# Substitutions in a minibinder against a hemerythrin-like domain-containing protein

The target is a hemerythrin-like domain-containing protein from Cyclobacteriaceae.

Target sequence: MDVFEILTELDRREEQIEIKLKKIIEANLNPFPGDRIHKAKLLLKLIYEFKKHIQADEFILAGMKLRDLEIEGLMILPESK

Starting binder sequence: SSAGLSRRERIELYKSFFEELYTAVSQKIEELKRDYPEFAGDPAFRALMREYYDALEWSGEKIRALEELLQ

Predicted complex (target, then binder):
């Protein structure tokens, strides 16, 4: 199974989320944006879990984590033109 | 990185991933039905089977969406 394209896209999205999370924290917003921070951390956790399942050769469980990512709003399909 | 791949090639690789997932889930469903027929009425087993059927449906939806992009 070649998951390289999925992993490459998730690495890109992970970096984008980390940058956004850092900026939100540094902005020191009032009121505190707890929901946005929670969502970002949840997405990072799900990406991590996907990678762990791939490393463990647990393909179906990895696919289920990818579905969880979509449910939480992270779509990895190529954009329509 | 996906540098050097066309949009069509990337869509085809994503589709291949979901096709393999669909096949793996379908095989797991048939395996569980074959190996554990005595649990067909068990609520925990039925809940587990629902998770696999949901994953099957979802991967099928991804395949169809990607096929539309290839049209």
């Amino acid at each position: 199974m070649d998951v390289f394209e999925i992993l490459t896209e998730l690495d890109r999205r992970e970096e984008q989320i980390e940058i956004k999370l850092k900026k939100i924290i540094e902005a020191n917003l009032n009121p505190f944006p707890g929901d946005r921070i929670h969502k970002a951390k949840l997405l990072l956790k799900l990406i991590y879990e996907f990678k762990k399942h791939i490393q463990a050769d647990e393909f179906i469980l990895a696919g289920m984590k990818l579905r969880d990512l979509e449910i939480e709003g992270l779509m990895i399909l190529p954009e329509s033109k | 990185s996906s540098a050097g791949l066309s949009r069509r090639e990337r869509i085809e690789l994503y589709k291949s991933f979901f096709e393999e997932l669909y096949t793996a889930v379908s095989q797991k469903i048939e395996e569980l039905k074959r190996d554990y027929p005595e649990f067909a009425g068990d609520p925990a087993f039925r809940a587990l089977m629902r998770e696999y059927y949901d994953a099957l449906e979802w991967s099928g939806e991804k395949i169809r969406a990607l096929e539309e992009l290839l049209q």

All structures and binding effects described here are computed predictions, and none is an experimental measurement.

## Asparagine in place of Lys62

With asparagine in place of the binder's Lys62, the mutant comes out behind in the prediction, and the starting design remains the reference. Lys62, on the second helix, forms a salt bridge with the target's Glu70. The shorter, neutral asparagine only grazes that glutamate and the target's Leu77, so the missing charge pair is the likely cost.

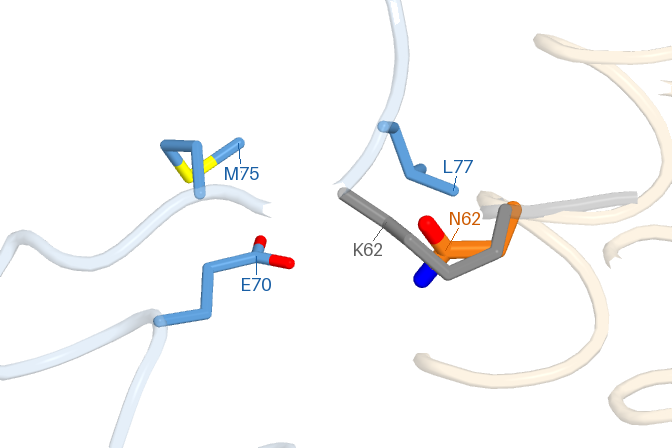
Asparagine (orange) in place of the binder's Lys62 (gray), with the target's Glu70, Met75 and Leu77 in blue. The close-ups each come from a single predicted structure, whose polar contacts are dashed; the text goes by what most predictions agree on, which may be fewer bonds.

## Methionine in place of Phe17

Methionine in place of the binder's Phe17 falls far behind the reference. From the first helix, the phenyl ring rests against the target's Val3, Ile6, Phe59 and Leu66, whereas the mutant cannot be placed reliably on the target. Methionine is hydrophobic too, which suggests that this patch needs the breadth and rigidity of the ring.

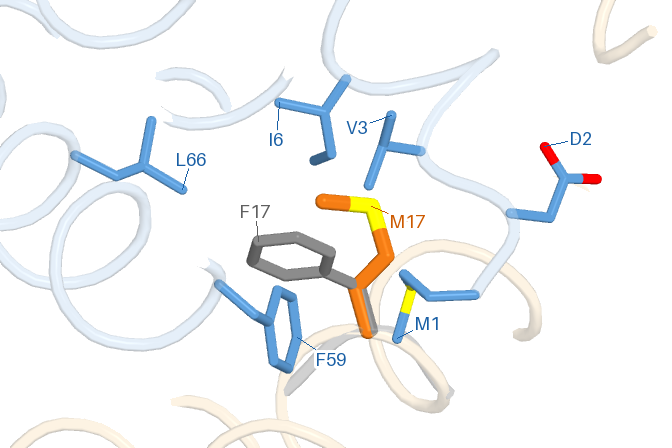
Methionine in place of Phe17, overlaid on the reference pose, near the target's Val3, Ile6, Phe59 and Leu66.

## Lysine in place of Tyr14

Lysine in place of the binder's Tyr14 comes out ahead in the prediction, and this mutant becomes the reference. The tyrosine, on the first helix, lies against the target's Glu5, Ile6, Leu77 and Pro78. Of these, lysine keeps only Glu5, but it adds a hydrogen bond to the backbone of Ile76 in the target's loop. A flexible, positively charged donor plausibly suits a site between an acidic helix and an accessible backbone. Elsewhere, the binder's Leu69 gains contact with the target's Pro78, and the binder's Phe18 loses the target's Leu77.

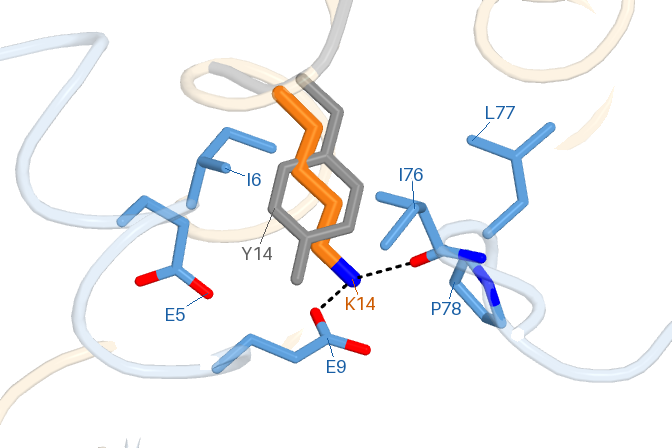
Lysine in place of Tyr14, with the target's Glu5, Ile6, Glu9, Ile76, Leu77 and Pro78.

## Leucine in place of Tyr52

The mutant with leucine in place of the binder's Tyr52 comes out about level and is not kept. On the second helix, tyrosine spans the target's Ile60 and Met64, while leucine reaches only Met64. The ring's extra reach seems dispensable, perhaps because the binder's first helix also covers the target's Ile60.

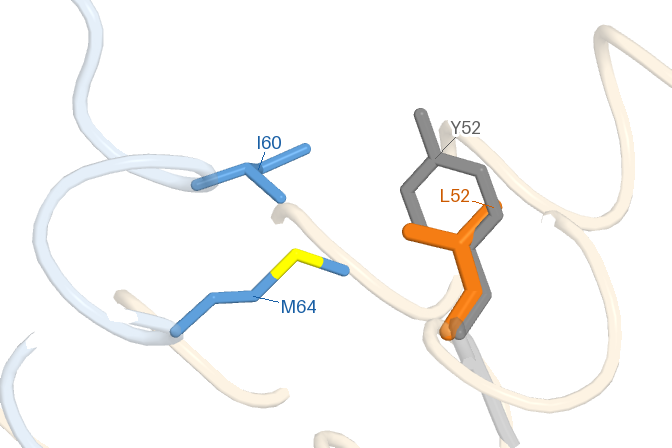
Leucine in place of Tyr52, beside the target's Ile60 and Met64.

## Leucine in place of Phe17

Leucine in place of the binder's Phe17 lands far behind in the prediction. The ring's fit against the target's Val3, Ile6, Phe59 and Leu66 gives way to a complex of uncertain geometry. As with methionine, a nonpolar side chain appears insufficient, and branched leucine probably cannot cover the same surface as a flat ring.

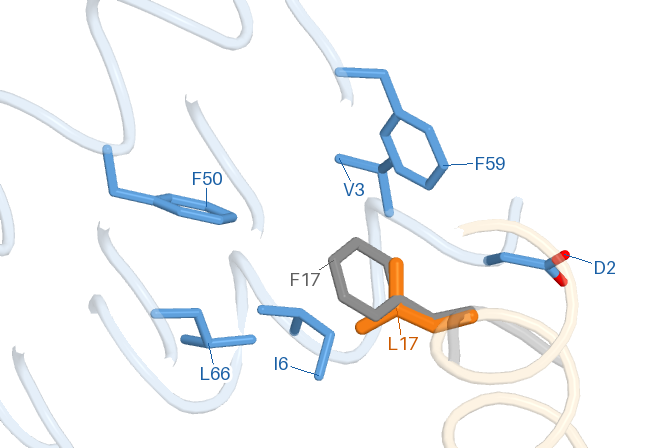
Leucine in place of Phe17, superimposed on the reference pose, with the target's Val3, Ile6, Phe50, Phe59 and Leu66.

## Threonine in place of Lys62

Threonine in place of the binder's Lys62 puts the mutant far behind. In the current reference, the lysine both pairs with the target's Glu70 and leans on its Leu77. Threonine keeps the Leu77 contact but loses the salt bridge. Together with the asparagine result, this points to a need for a long, positively charged side chain.

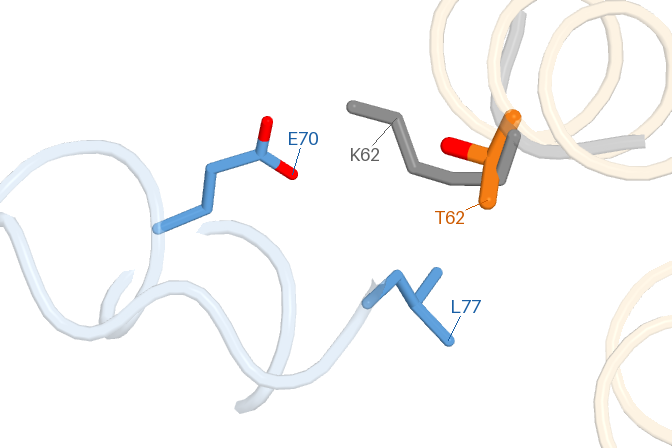
Threonine in place of Lys62, next to the target's Glu70 and Leu77.

## Histidine in place of Phe17

With histidine in place of the binder's Phe17, the design comes out far behind. No dependable arrangement replaces the one in which phenylalanine meets the target's Val3, Ile6, Phe59 and Leu66. Histidine is flat and aromatic, but its smaller, more polar ring is presumably a poor match for these hydrophobic neighbours.

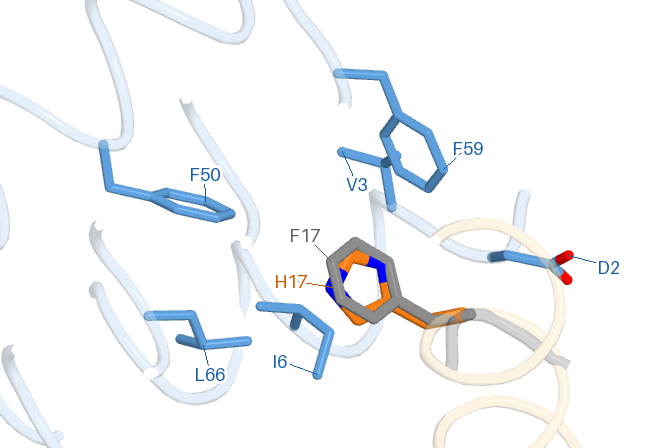
Histidine in place of Phe17, laid over the reference pose, among the target's Val3, Ile6, Phe50, Phe59 and Leu66.

## Leucine in place of Ala55

Leucine in place of the binder's Ala55 moves ahead in the prediction and joins Lys14 in the new reference. Alanine, on the second helix, touches only the target's Met64. Leucine holds that contact and extends to the target's Gly63 and Arg67. Glycine leaves room on a helix surface, and methionine and the stem of arginine offer nonpolar packing, so the larger side chain probably fills space that alanine leaves empty.

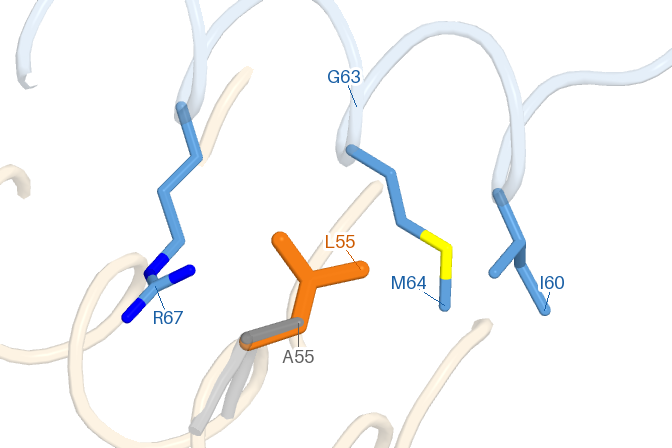
Leucine in place of Ala55, with the target's Ile60, Gly63, Met64 and Arg67.

## Proline in place of Ser2

Proline in place of the binder's Ser2 leaves the prediction essentially unchanged and is not adopted. This serine, in the N-terminal loop, hydrogen-bonds to the target's Glu5 in the starting design but has no persistent partner in the current reference. Proline finds none either, consistent with a position that contributes little.

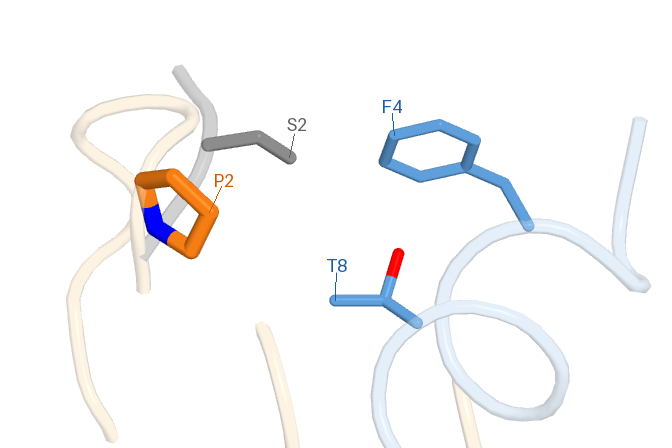
Proline in place of Ser2, shown with the target's Phe4 and Thr8.

## Threonine in place of Val25

Threonine in place of the binder's Val25 runs about even with the reference, so valine stays. Valine, on the first helix, sits against the target's Ile60, which threonine only brushes. The substitution trades a methyl for a hydroxyl in a side chain of similar shape, and the looser contact appears tolerable.

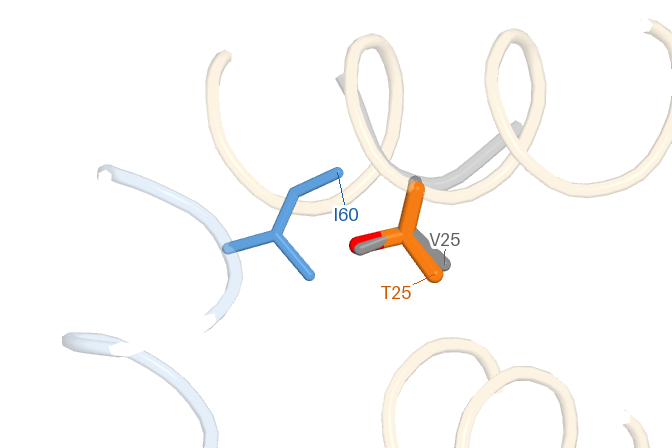
Threonine in place of Val25, beside the target's Ile60.

## Aspartate in place of Glu20

The prediction is much the same with aspartate in place of the binder's Glu20, and the reference stands. Both acids contact the target's Phe59 from the first helix. Shortening the side chain preserves its charge and its partner, which may be why so little changes.

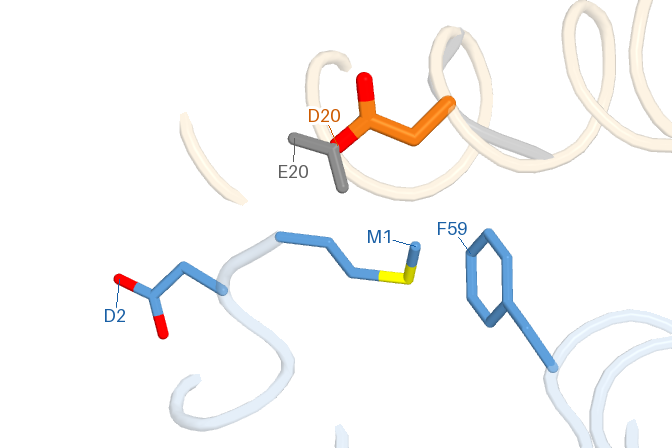
Aspartate in place of Glu20, with the target's Met1, Asp2 and Phe59.

## Glutamine in place of Ala65

Glutamine in place of the binder's Ala65 comes out roughly level and is not carried forward. From the second helix, alanine scarcely reaches the target's Leu77, while the longer glutamine settles against it. The added contact brings no predicted benefit, possibly because the binder's Lys62 and Leu66 already engage that leucine.

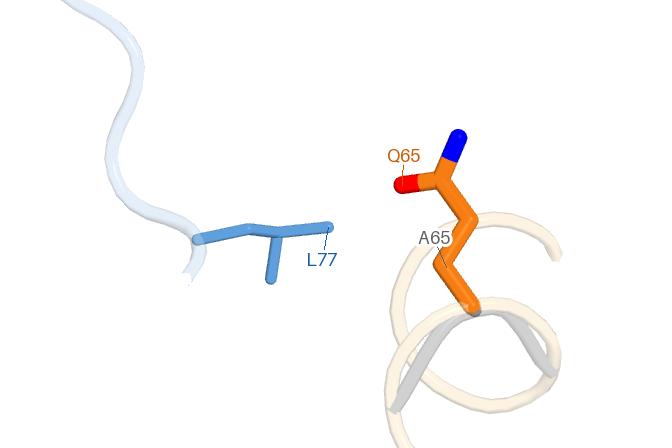
Glutamine in place of Ala65, next to the target's Leu77.

## Isoleucine in place of Leu21

Isoleucine in place of the binder's Leu21 drops behind the reference. Either residue meets the target's Phe59 and Gly63 from the first helix, but the surrounding contacts shift. The binder's Phe17 and Glu20 both lose the target's Phe59, while the binder's Phe17, Phe18 and Leu55 pick up the target's Met1, Ile6 and Ile60, respectively. Branching closer to the backbone may disturb the fit around Phe59 by more than these gains repay.

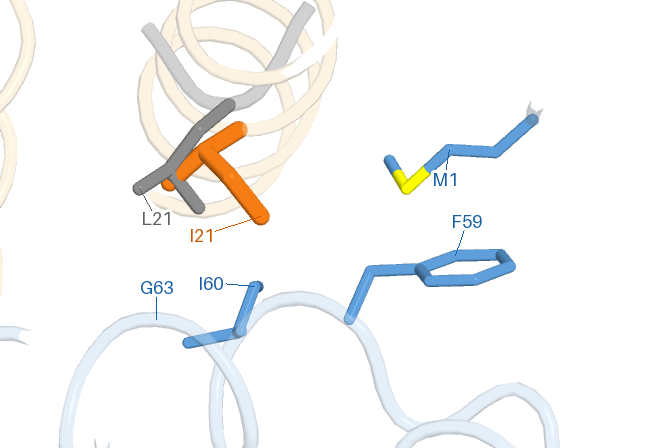
Isoleucine in place of Leu21, with the target's Met1, Phe59, Ile60 and Gly63.

## Lysine in place of Phe17

The mutant with lysine in place of the binder's Phe17 trails far behind. In the current reference, the ring contacts the target's Phe50 as well as Val3, Ile6, Phe59 and Leu66. With lysine, the binder has no well-defined position on the target. Losing the ring and bringing a charge into a nonpolar patch are both likely penalties.

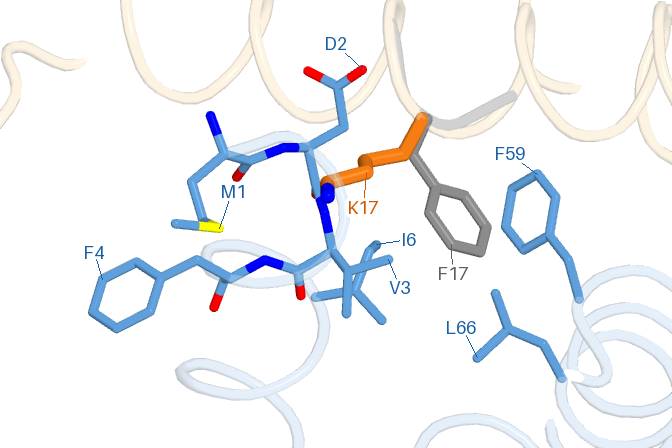
Lysine in place of Phe17, overlaid on the reference pose, near the target's Val3, Ile6, Phe59 and Leu66.

## Glutamine in place of Glu51

Glutamine in place of the binder's Glu51 finishes neither clearly ahead nor behind, and glutamate is retained. Both residues make only glancing contact with the target's Met64 from the second helix, so the charge at this peripheral position seems unimportant.

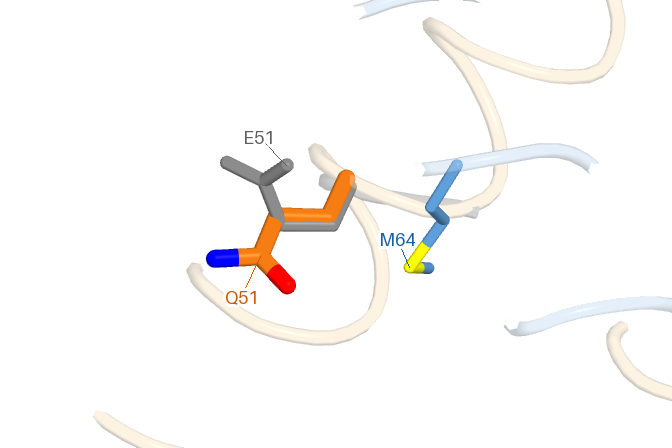
Glutamine in place of Glu51, beside the target's Met64.

## Methionine in place of Leu69

With methionine in place of the binder's Leu69, the mutant roughly ties with the reference and is set aside. Near the end of the second helix, either side chain rests on the target's Pro78. The binder's Ala24 also gains contact with the target's Phe59, to no evident advantage. The loop proline appears to accept either nonpolar shape.

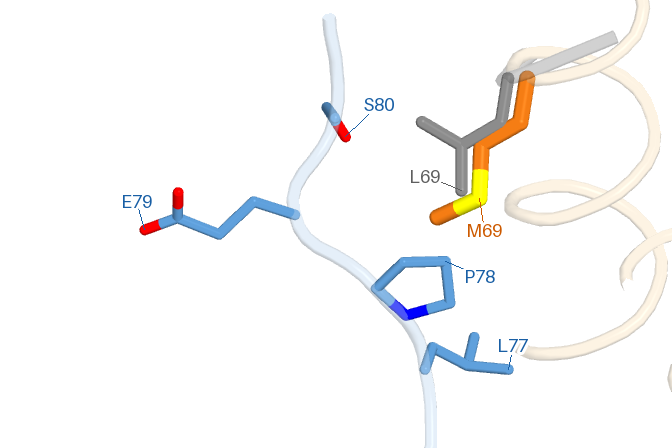
Methionine in place of Leu69, with the target's Leu77, Pro78, Glu79 and Ser80.

## Glutamate in place of Lys14

Glutamate in place of the binder's Lys14 comes out far behind in the prediction. In the current reference, lysine lies along the target's Glu5, hydrogen-bonds to its Ile76 backbone and also forms a salt bridge with its Glu9. Glutamate loses all of these and touches the target's Ile6 and Pro78 instead. It cannot donate that hydrogen bond and is probably repelled by the nearby acids. Charge would explain the order seen here, with lysine ahead of neutral tyrosine and far ahead of glutamate.

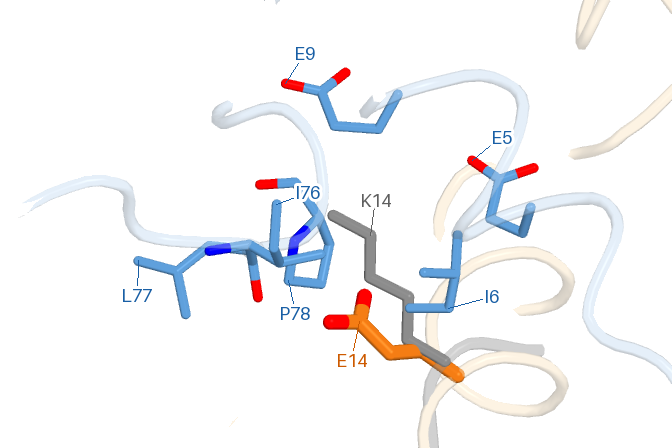
Glutamate in place of Lys14, with the target's Glu5, Ile6, Glu9, Ile76, Leu77 and Pro78.

## Aspartate in place of Ala24

Aspartate in place of the binder's Ala24 comes out about on a par with the reference, which is unchanged. Alanine contacts the target's Ile60 from the first helix, and aspartate reaches the target's Phe59 as well. The extra packing may be offset by placing a charge beside hydrophobic residues, though the contacts alone do not settle this.

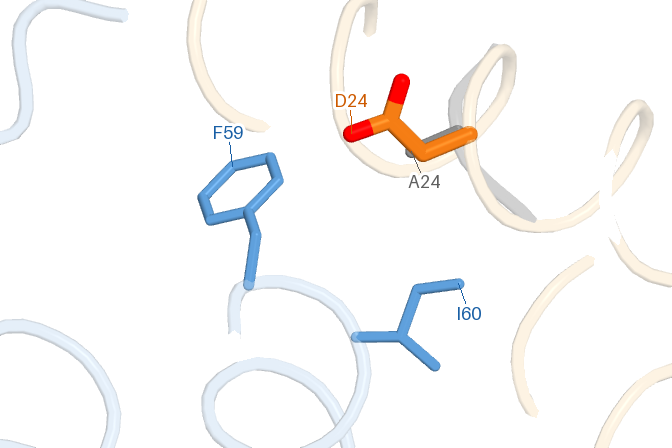
Aspartate in place of Ala24, next to the target's Phe59 and Ile60.

## Glutamine in place of Phe17

Glutamine in place of the binder's Phe17 leaves the mutant far behind. Whereas phenylalanine nestles among the target's Val3, Ile6, Phe50, Phe59 and Leu66, the mutant yields no trustworthy model of the complex. A flexible polar amide presumably supplies neither the shape nor the hydrophobic surface this site needs.

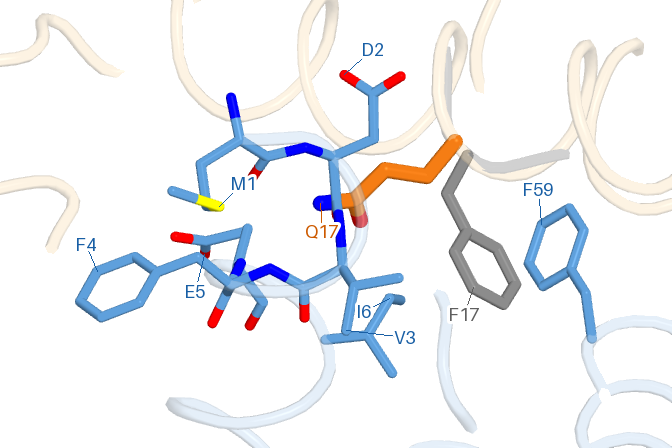
Glutamine in place of Phe17, superimposed on the reference pose, near the target's Val3, Ile6 and Phe59.

## The design with lysine in place of Tyr14 and leucine in place of Ala55

The best design overall carries these two substitutions. It comes out ahead of the starting binder in the prediction, and its interface is modelled with confidence.

Final binder sequence: SSAGLSRRERIELKKSFFEELYTAVSQKIEELKRDYPEFAGDPAFRALMREYYDLLEWSGEKIRALEELLQ

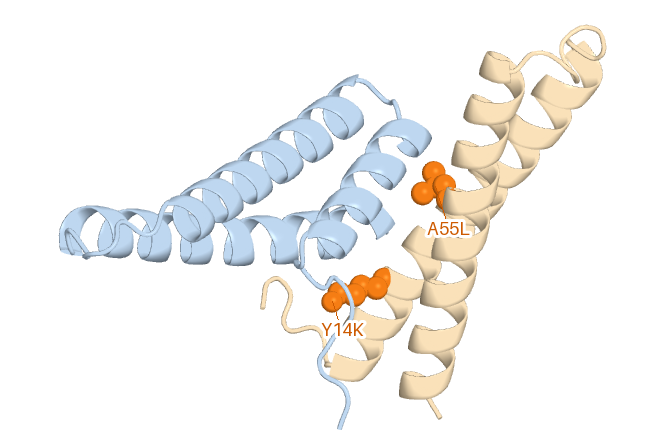
The whole final complex, with the target in pale blue, the binder in pale orange and the binder's substituted Lys14 and Leu55 side chains as orange spheres.

## What this target wants from a binder

The predictions favor a hydrophobic centre built around the binder's Phe17, set against the target's Val3, Ile6, Phe50, Phe59 and Leu66. Every replacement tried falls far behind, which suggests a need for a broad, nonpolar aromatic ring. Leucine is favored over isoleucine at binder position 21, facing the target's Phe59 and Gly63, and over alanine at position 55, facing the target's Gly63, Met64 and Arg67.

Around that centre, the predictions favor long, positively charged side chains. The binder's Lys14 reaches the target's Glu9 and Ile76 backbone, and the binder's Lys62 pairs with the target's Glu70. The binder's Trp58 also hydrogen-bonds to that glutamate and lies against the target's Leu66 and Arg67, though no mutant tests its importance.

Binder positions 2, 20, 24, 25, 51, 52, 65 and 69 each tolerate the one substitution tried, without a predicted gain even where contact is added. The changes to avoid are replacing Phe17 with an aliphatic or polar residue, putting an acid at position 14, using a short neutral side chain at 62, and introducing isoleucine at 21.